Designing a minibinder against an LpdD-like chaperone-like domain from Mailhella

The chemical problem at this site was how to hold a strand and a helix at once. The target, an LpdD-like chaperone-like domain-containing protein from Mailhella, offered an exposed strand edge with backbone groups available for hydrogen bonding, and beside it a helix mixing small nonpolar side chains with arginines. A partner had to accommodate backbone, hydrocarbon and charge close together.

The target sequence was: MNSFGPFIAGSGNFRVEAFCRMAGEDLIISISGGESPHVGAVALAVPRETGRADNIGLLCAPGHRDDLPAHALAKKICAVLGRTVCLTVGLHVDNAGADDIALLVKNAEEAVATLTRAMQRVSAGISRA

The starting binder, 84 residues long, was: MAISDSALSEVLRALVREYIEAVESGDSEERAEDIFERIIEEAEERGLAGFLIHNDDGEVIAVGFYDRSDDELKIVDLDRVRRR

Structure prediction before any mutation:
């Protein structure tokens, strides 16, 4: 199974990278960014109807605030691609204020949007060989 | 998969070739990473998001470019550069 990435948004201490690895028809996606890469949250989303998704698992490490972007991003990717998504998120900048956190999340959303569109094009090109 | 590098600039093609050579020659990991960062920078200036495609063995097999302006994926297949 091939893997794809990094899909990059932002720069310096606010750079975010997203990677996608295929697990059969499912996607394992990692999002990391900021000064200290880590995993702060894990979300599992499964497709329901076309264009819809359910999160069926959400775990957050103690002391981390990555659960909200993990939940939102996993549902969005799953809804667009129609595939089960296991997503990890780790975003951190030391002494972050609200604007810093917002910038990291914005960059994560941008990286994920690019990943999602790229993977949609890959799927359209190979989906029914 | 759809594979096309026909609209890719000569600068990006040259950088991808340099990246392949660095990976294949066993140059330091730092050199390959530096070339990859230059690929990303040049791609962003052209409205492209660059990324790598790896096989199950962790080998780079292609460099992809997502073009935001036309929602197209452009892929440089390393096997086409090396062997075919």
């Amino acid at each position: 199974m091939n893997s794809f990435g990094p899909f990059i948004a932002g720069s310096g201490n606010f750079r975010v990278e997203a990677f996608c690895r295929m697990a059969g028809e499912d996607l394992i996606i990692s999002i990391s960014g900021g000064e200290s890469p880590h995993v702060g949250a894990v979300a599992l989303a499964v497709p329901r109807e076309t264009g819809r998704a359910d999160n069926i698992g959400l775990l957050c490490a103690p002391g981390h605030r990555d659960d909200l972007p993990a939940h939102a991003l996993a549902k969005k990717i799953c809804a667009v691609l129609g595939r089960t998504v296991c997503l990890t998120v780790g975003l951190h900048v030391d002494n972050a204020g609200a604007d810093d956190i917002a910038l990291l999340v914005k960059n994560a959303e941008e990286a994920v949007a690019t990943l999602t569109r790229a993977m949609q094009r890959v799927s359209a090109g190979i989906s029914r060989a | 998969m759809a594979i096309s590098d026909s609209a890719l600039s000569e600068v990006l093609r040259a950088l991808v070739r340099e990246y392949i050579e660095a990976v294949e020659s066993g140059d330091s990991e730092e050199r390959a990473e530096d070339i990859f960062e230059r690929i990303i920078e040049e791609a962003e200036e052209r409205g492209l998001a660059g990324f790598l495609i790896h096989n199950d063995d962790g080998e780079v097999i292609a460099v992809g470019f997502y073009d935001r302006s036309d929602d197209e994926l452009k892929i440089v297949d390393l096997d086409r550069v090396r062997r075919r």

All structures and binding effects described here were predicted by a model, and none should be taken as an experimental finding. A script chose the changes, always in the binder, and each round was compared with the incumbent, the best design up to that point.

Round one made p.Phe51Met/p.Asn55Leu/p.Asp56Gly/p.Leu73Met. Phe51, on the binder's first strand, lay against target Phe4, Gly5, Phe7 and Ala118. Asn55 grazed target Met1 and Asn2, loop residue Asp56 hydrogen-bonded to that methionine's backbone, and Leu73, on the third strand, rested against target Arg121. The combination was computed to be strongly unfavorable. No reliable binding arrangement emerged; losing a ring that spanned the target's strand and helix may have contributed.

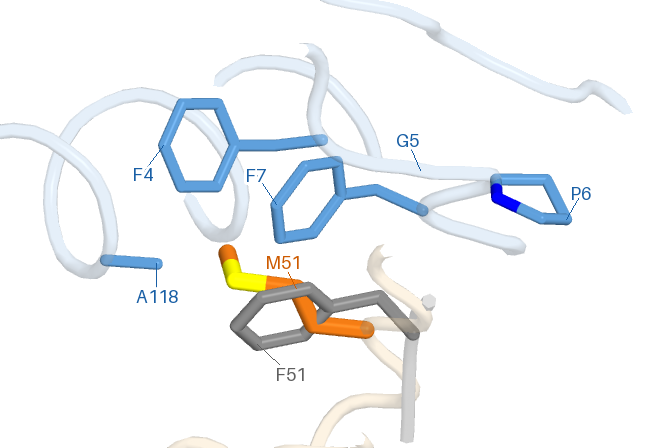
The p.Phe51Met change, overlaid on the earlier pose near target Phe4, Gly5, Phe7 and Ala118, with the old side chain gray, the new one orange and target residues blue. Dashes in these pictures mark polar contacts in a single prediction; the description keeps to bonds found in a majority of the models.

Round two tried p.Phe36Met/p.Ile53Tyr/p.Asp71Leu. Phe36, on the second helix, met target Pro6, and first-strand Ile53 met target Asn2 and Phe4. Third-strand Asp71 formed a salt bridge with target Arg117 and a backbone hydrogen bond to target Arg121. The calculation heavily disfavored this variant. Its placement was uncertain, and one possible cost was leucine's inability to pair with arginine's charge.

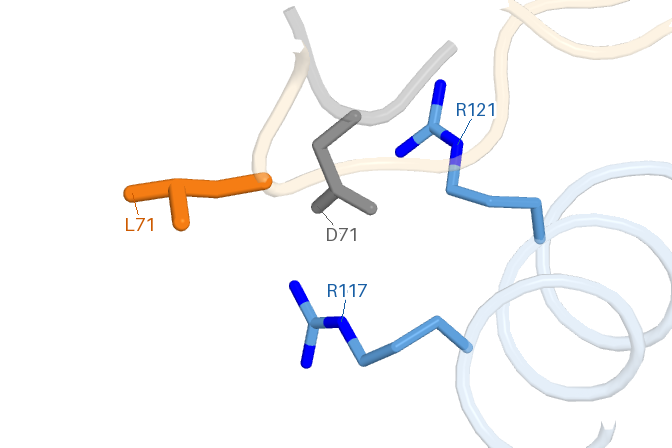
The p.Asp71Leu change, overlaid on the earlier pose beside target Arg117 and Arg121.

In round three, p.Ile53Val/p.Arg68Asn/p.Asp71Phe altered the same isoleucine and aspartate, along with a loop arginine that brushed target Thr114. The set was predicted to destabilize the complex severely. Without a dependable structure, I could only suspect the missing acid or valine's shorter reach.

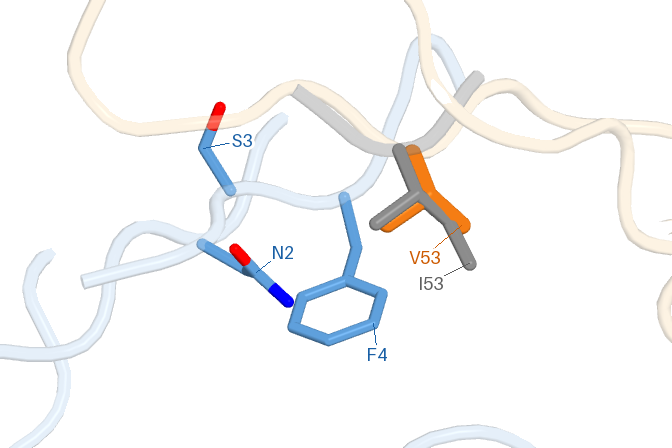
The p.Ile53Val change near target Asn2, Ser3 and Phe4.

Round four, p.Phe51Thr/p.Ile53Gln/p.Asp56Phe/p.Leu73Met, replaced both hydrophobic residues touching target Phe4, plus the binder's contacts with target Met1 and Arg121 at positions 56 and 73. The predicted effect was highly deleterious. The model could not settle the binder in place, perhaps because polar side chains covered the target strand poorly.

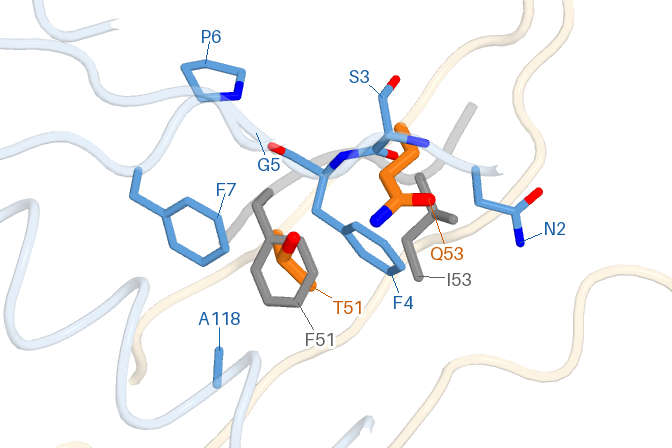
The p.Phe51Thr/p.Ile53Gln changes, overlaid on the earlier pose along target Asn2 through Phe7.

Round five brought p.Ala49Val/p.Phe51Tyr/p.Asp56Gly/p.Ile61Val. Besides Phe51 and Asp56, this involved two strand residues at the margin, Ala49 near target Thr114 and Ile61 near target Asn2. The result was computed to be very unfavorable, with no trustworthy pose. Tyrosine kept the ring, but burying its hydroxyl could have been costly, as could glycine's flexibility at 56.

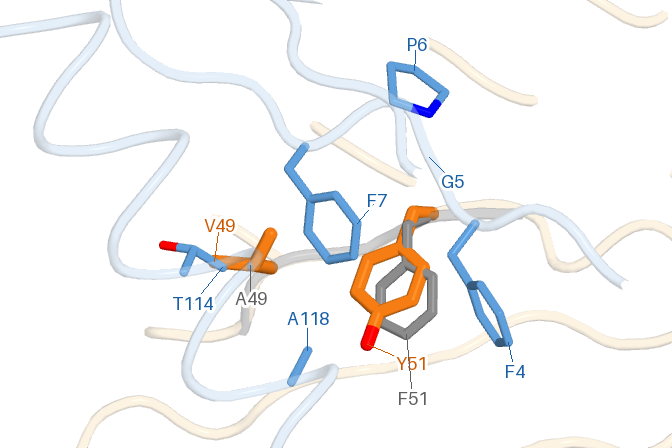
The p.Phe51Tyr/p.Ala49Val changes, overlaid on the earlier pose near target Phe7, Thr114 and Ala118.

Round six combined p.Phe36Leu/p.Phe51Thr/p.Leu52Trp/p.Ile61Tyr. The phenylalanines covered target Pro6 and its neighbors, Leu52 paired backbone to backbone with target Gly5, and Ile61 was peripheral. A large destabilization of the complex was predicted. The binding geometry was unresolved; tryptophan could still make that backbone bond, but its bulk might have disturbed the strand.

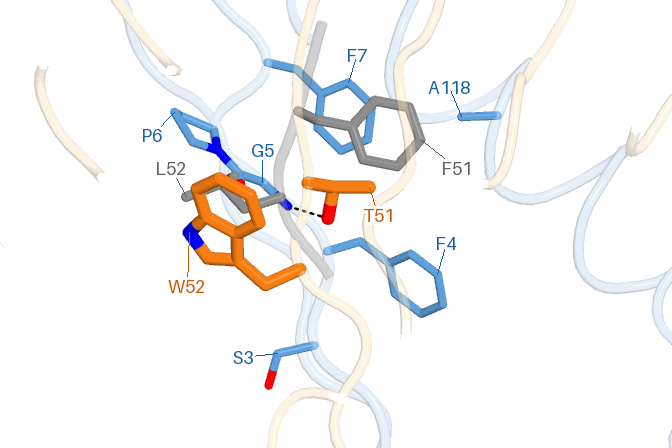
The p.Phe51Thr/p.Leu52Trp changes alongside target Ser3 through Phe7.

Round seven introduced p.Glu37Asp/p.Ile40Tyr/p.Asp56Leu/p.Asp71Ala. On the second helix, Glu37 formed a salt bridge with target Arg15 and Ile40 leaned against target Ile8; the aspartates engaged target Met1 and Arg117. This design was strongly disfavored by the calculation and could not be placed reliably. Removing two acids and shortening another plausibly undermined the polar contacts.

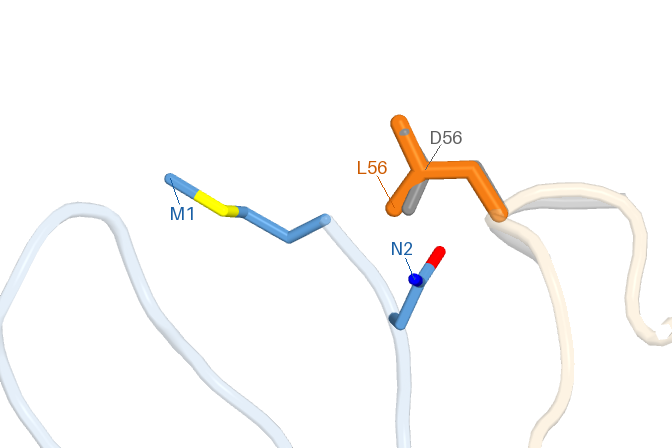
The p.Asp56Leu change beside target Met1 and Asn2.

Round eight made p.Met1Ser/p.Ala2Ile/p.Arg68Phe/p.Leu73Val. The binder's Met1 touched target Ile126, Ala2 had no lasting contact, Arg68 skimmed target Thr114, and Leu73 lay against target Arg121. The changes were predicted to be beneficial, and all four were carried forward. Val73 now met target Ala118, Arg121 and Val122, while binder Tyr66 gained contact with target Thr114. Ser1 only grazed target Arg121, Phe68 stayed marginal, and Ile2 stayed clear. Compact valine may have seated the sheet better against the target helix, although its contribution was not isolated.

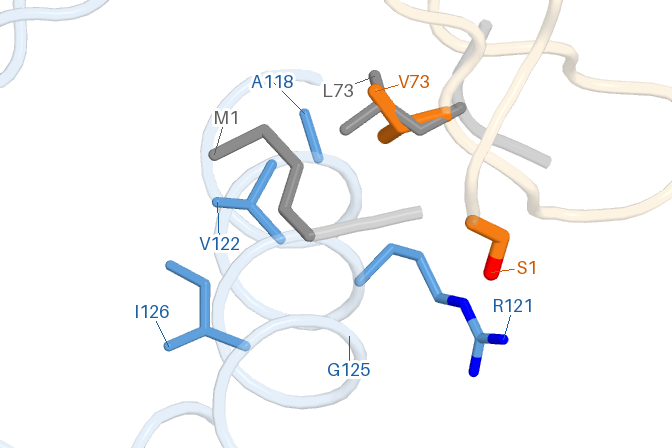
The p.Leu73Val/p.Met1Ser changes near target Ala118, Arg121, Val122 and Ile126.

Round nine tried p.Glu37Met/p.Ile53Thr/p.Asp56Gly/p.Glu72Asp. The first three original residues contacted target Arg15, Phe4 and Met1, respectively, while Glu72 lightly touched target Arg121. The calculation rated this far less favorable than the new incumbent. No convincing complex formed in the model, possibly because a salt bridge and a hydrophobic contact were compromised together.

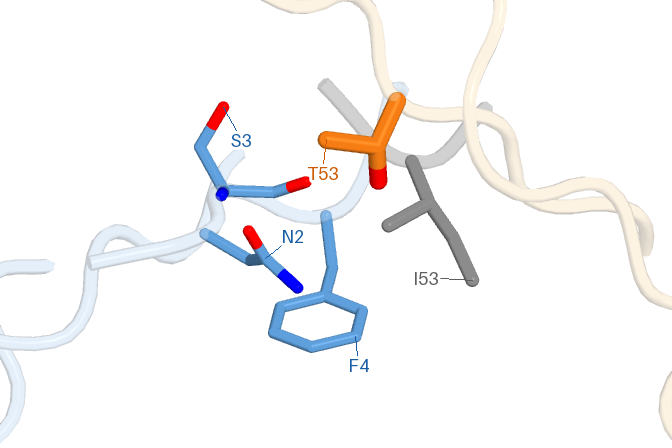
The p.Ile53Thr change, overlaid on the earlier pose near target Asn2, Ser3 and Phe4.

Round ten was p.Glu24Asp/p.Glu33Gln/p.His54Arg. Neither helical glutamate consistently touched the target, whereas His54 shared a backbone hydrogen bond with target Ser3. The set was predicted to stabilize the complex and became the incumbent. Arg54 preserved the backbone bond, and Asp24 and Gln33 remained away from the target, so the contacts did not explain the gain.

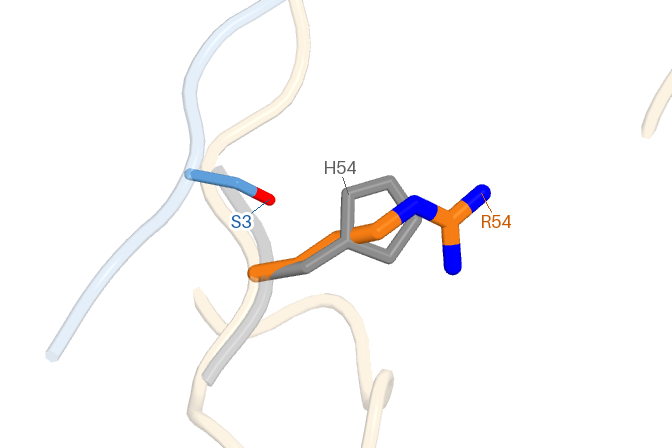
The p.His54Arg change opposite target Ser3.

In round eleven, p.Phe36Tyr/p.Glu37Asp/p.Asn55Leu changed the partners of target Pro6 and Arg15, and the asparagine skirting target Met1 and Asn2. The outcome was computed to be sharply unfavorable. Tyr36 and Asp37 lost their target contacts, and binder Ile40 left target Ile8. Leu55 remained marginal, though binder Phe51 regained a contact with target Phe4 that the incumbent lacked. The second helix appeared to have disengaged, perhaps partly because aspartate reached less far than glutamate.

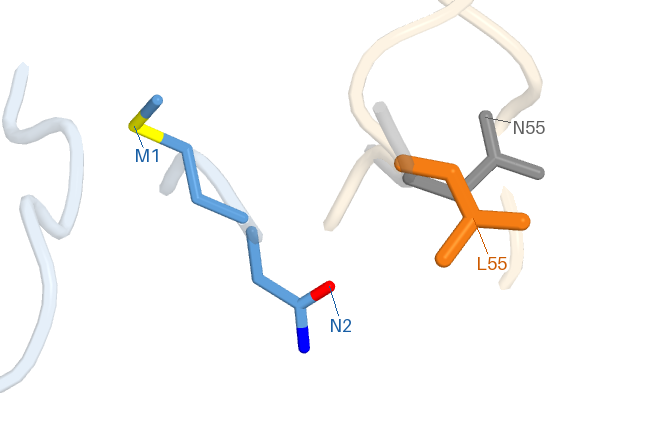
The p.Asn55Leu change beside target Met1 and Asn2.

Round twelve applied p.Phe36Tyr/p.Phe68Ser/p.Glu72Ala to the ring on target Pro6 and to residues grazing target Thr114 and Arg121. It was predicted to be deleterious. Tyr36 kept its proline contact and Ala72 remained marginal, but Ser68 lost touch. Binder Glu37, Ile40 and Ile53 also parted from target Arg15, Ile8 and Asn2, respectively. Both Tyr36 variants thus loosened the helix contacts, suggesting, without proving, that the hydroxyl fitted poorly.

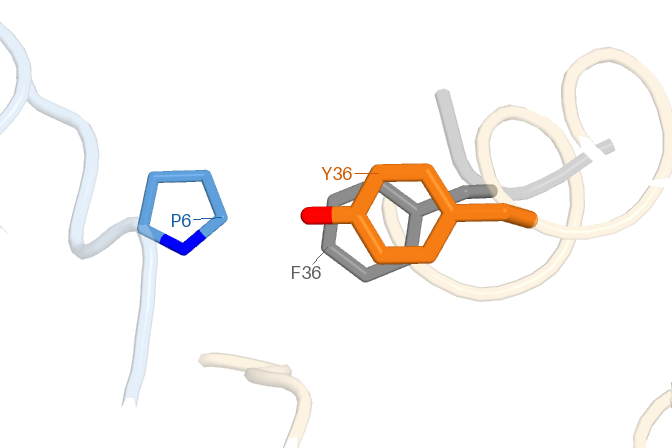
The p.Phe36Tyr change at target Pro6.

Round thirteen, p.Glu37Ile/p.Ile40Leu/p.Phe51Met/p.Asn55His, altered the partners of target Arg15 and Ile8, the marginal Asn55, and the ring now covering target Gly5, Phe7 and Ala118. The calculation disfavored it by a wide margin and gave no secure pose. The new side chains at 37 and 51 offered neither charge nor a flat face, which may have mattered.

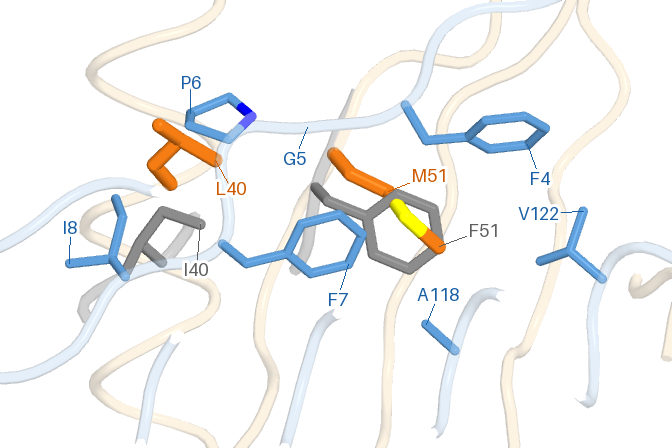
The p.Phe51Met/p.Ile40Leu changes near target Gly5, Phe7, Ile8 and Ala118.

Round fourteen made p.Glu37Asp/p.Ile40Val/p.Phe51Arg/p.Asp71Ile at those same three contact positions, 37, 40 and 51, and at Asp71, which now formed salt bridges with both target Arg117 and Arg121. Severe destabilization was predicted, and the binder's position was indeterminate. Adding positive charge in a nonpolar spot while removing an acid near arginines seemed a likely penalty.

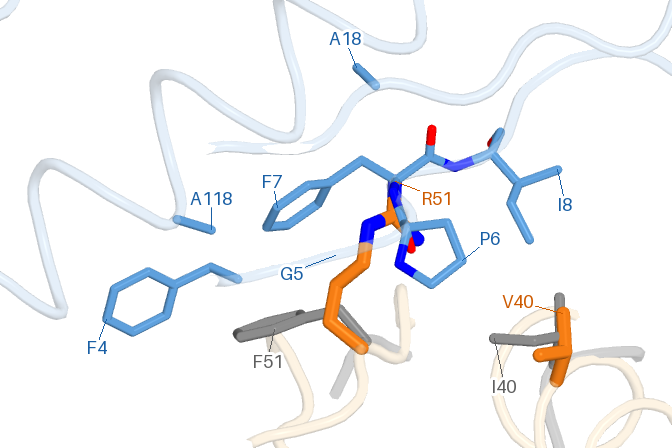
The p.Phe51Arg/p.Ile40Val changes, overlaid on the earlier pose near target Phe7, Ile8 and Ala118.

Round fifteen introduced p.Ser6Glu/p.Leu48Met/p.Asp56Glu. Of the original residues, only Asp56 regularly touched the target, at Met1. The effect was predicted to be neutral, so the incumbent stayed. Glu56 retained both the hydrogen bond and the packing against that methionine, and Glu6 and Met48 stayed clear, although binder Ile53 lost target Asn2. The loop apparently had room for a longer acid.

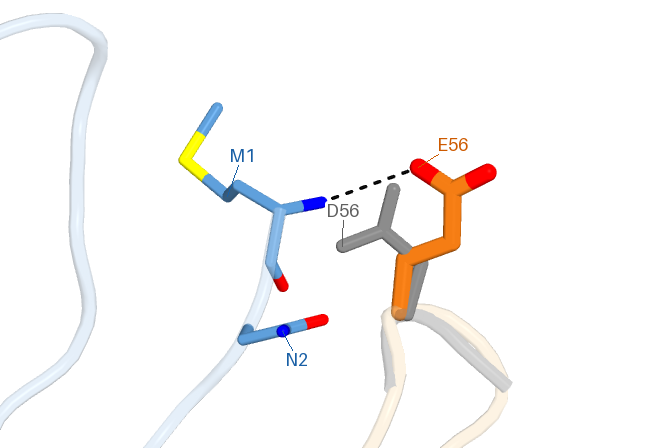
The p.Asp56Glu change beside target Met1 and Asn2.

Round sixteen, p.Phe51Ile/p.Ile53Met/p.Phe68Leu, exchanged the two hydrophobic residues lying along the target strand and the ring brushing target Thr114. It was computed to be markedly unfavorable, with no dependable docking arrangement. All three replacements were nonpolar, hinting that shape mattered as well as hydrophobicity.

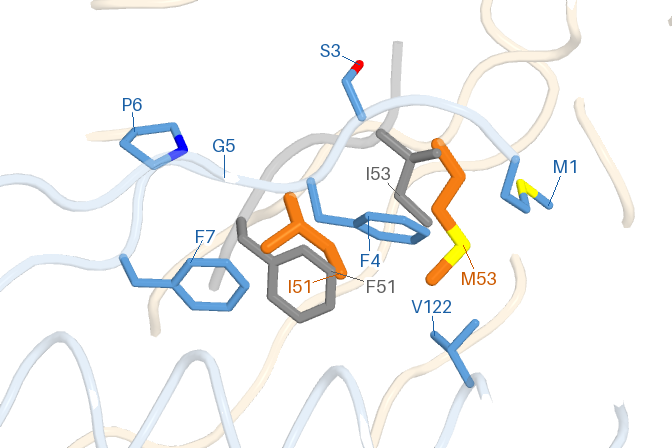
The p.Phe51Ile/p.Ile53Met changes near target Phe4, Gly5 and Phe7.

Round seventeen combined p.Leu52Val/p.Arg54Ser/p.Tyr66Trp/p.Asp71Tyr. Leu52 and Arg54 made backbone bonds to target Gly5 and Ser3, second-strand Tyr66 lay against target Thr114, Arg117 and Ala118, and Asp71 paired with the helix arginines. The prediction was strongly deleterious. The pose was unreliable, but larger rings could have crowded the target helix just as the salt bridges were removed.

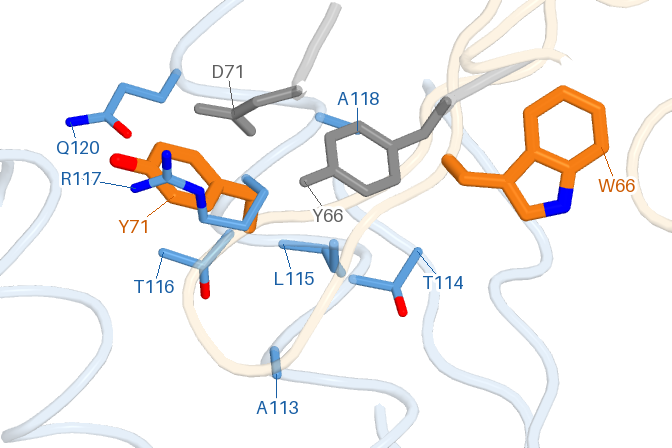
The p.Asp71Tyr/p.Tyr66Trp changes, overlaid on the earlier pose near target Thr114, Arg117 and Ala118.

Round eighteen tried p.Glu37Thr/p.Asn55His/p.Asp56Gln/p.Tyr66Leu, affecting the salt bridge to target Arg15, the two residues near target Met1, and the ring against the target helix. The variant was heavily disfavored by the calculation. With its orientation unresolved, the lost charges and the smaller surface at 66 were both candidate causes.

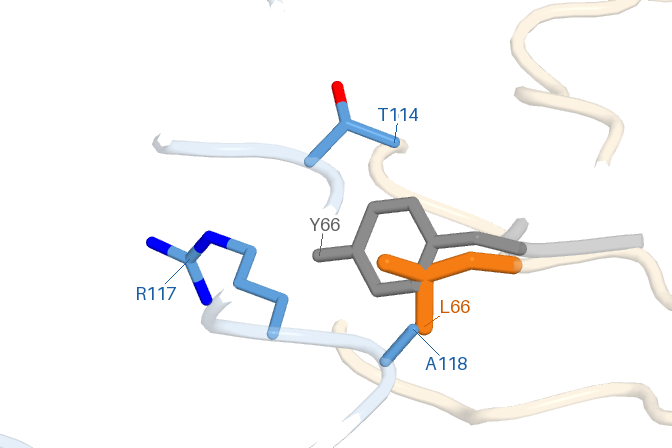
The p.Tyr66Leu change near target Thr114, Arg117 and Ala118.

Round nineteen made p.Phe36Trp/p.Phe51Trp/p.Arg54Met, replacing the rings against target Pro6 and Phe7 and the residue backbone-paired with target Ser3. These changes were predicted to destabilize the complex greatly. No credible placement was found; tryptophan may have been too large where phenylalanine had fitted.

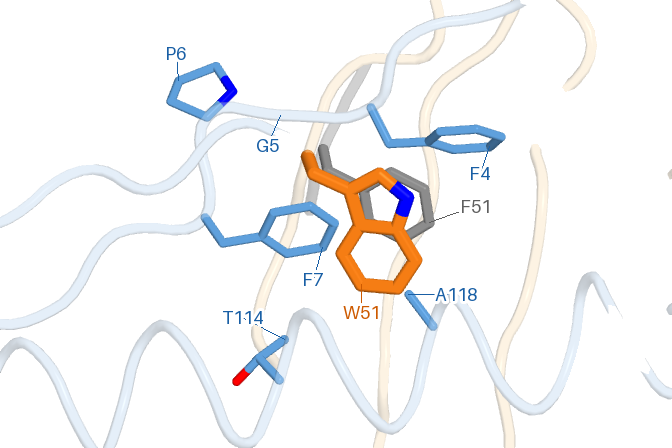
The p.Phe51Trp change near target Gly5, Phe7, Thr114 and Ala118.

The best design overall was therefore the one from round ten, carrying p.Met1Ser/p.Ala2Ile/p.Glu24Asp/p.Glu33Gln/p.His54Arg/p.Arg68Phe/p.Leu73Val. It was computed to be more favorable than the start, and its interface was modelled with confidence.

Its sequence was: SIISDSALSEVLRALVREYIEAVDSGDSEERAQDIFERIIEEAEERGLAGFLIRNDDGEVIAVGFYDFSDDEVKIVDLDRVRRR

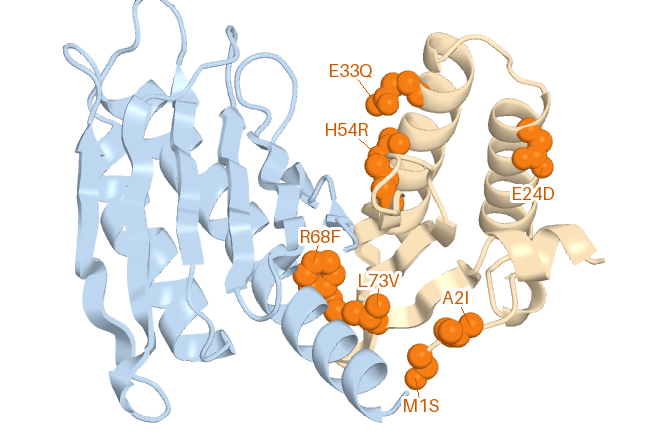
The whole final complex, with the target pale blue, the binder pale orange and side chains differing from the start shown as orange spheres.

What, then, did this target want? The predictions favored a binder strand paired with target Gly5 and Ser3 through the backbones of positions 52 and 54, with Phe51 spanning the target's strand and helix and Ile53 against target Phe4. Along the target helix they favored aromatic Tyr66, compact Val73, and acidic Asp71 between target Arg117 and Arg121. On the other flank they favored Phe36 against target Pro6, Ile40 against target Ile8, and the long acid Glu37 reaching target Arg15. Either aspartate or glutamate at 56 was compatible with holding target Met1.

The calculations argued against removing those acids, shortening Glu37, or giving positions 36, 40, 51, 53 and 66 a different size, shape or polarity. Because every round bundled several changes, these preferences remained inferences about individual residues. Both predicted gains came with that core of side chains left intact.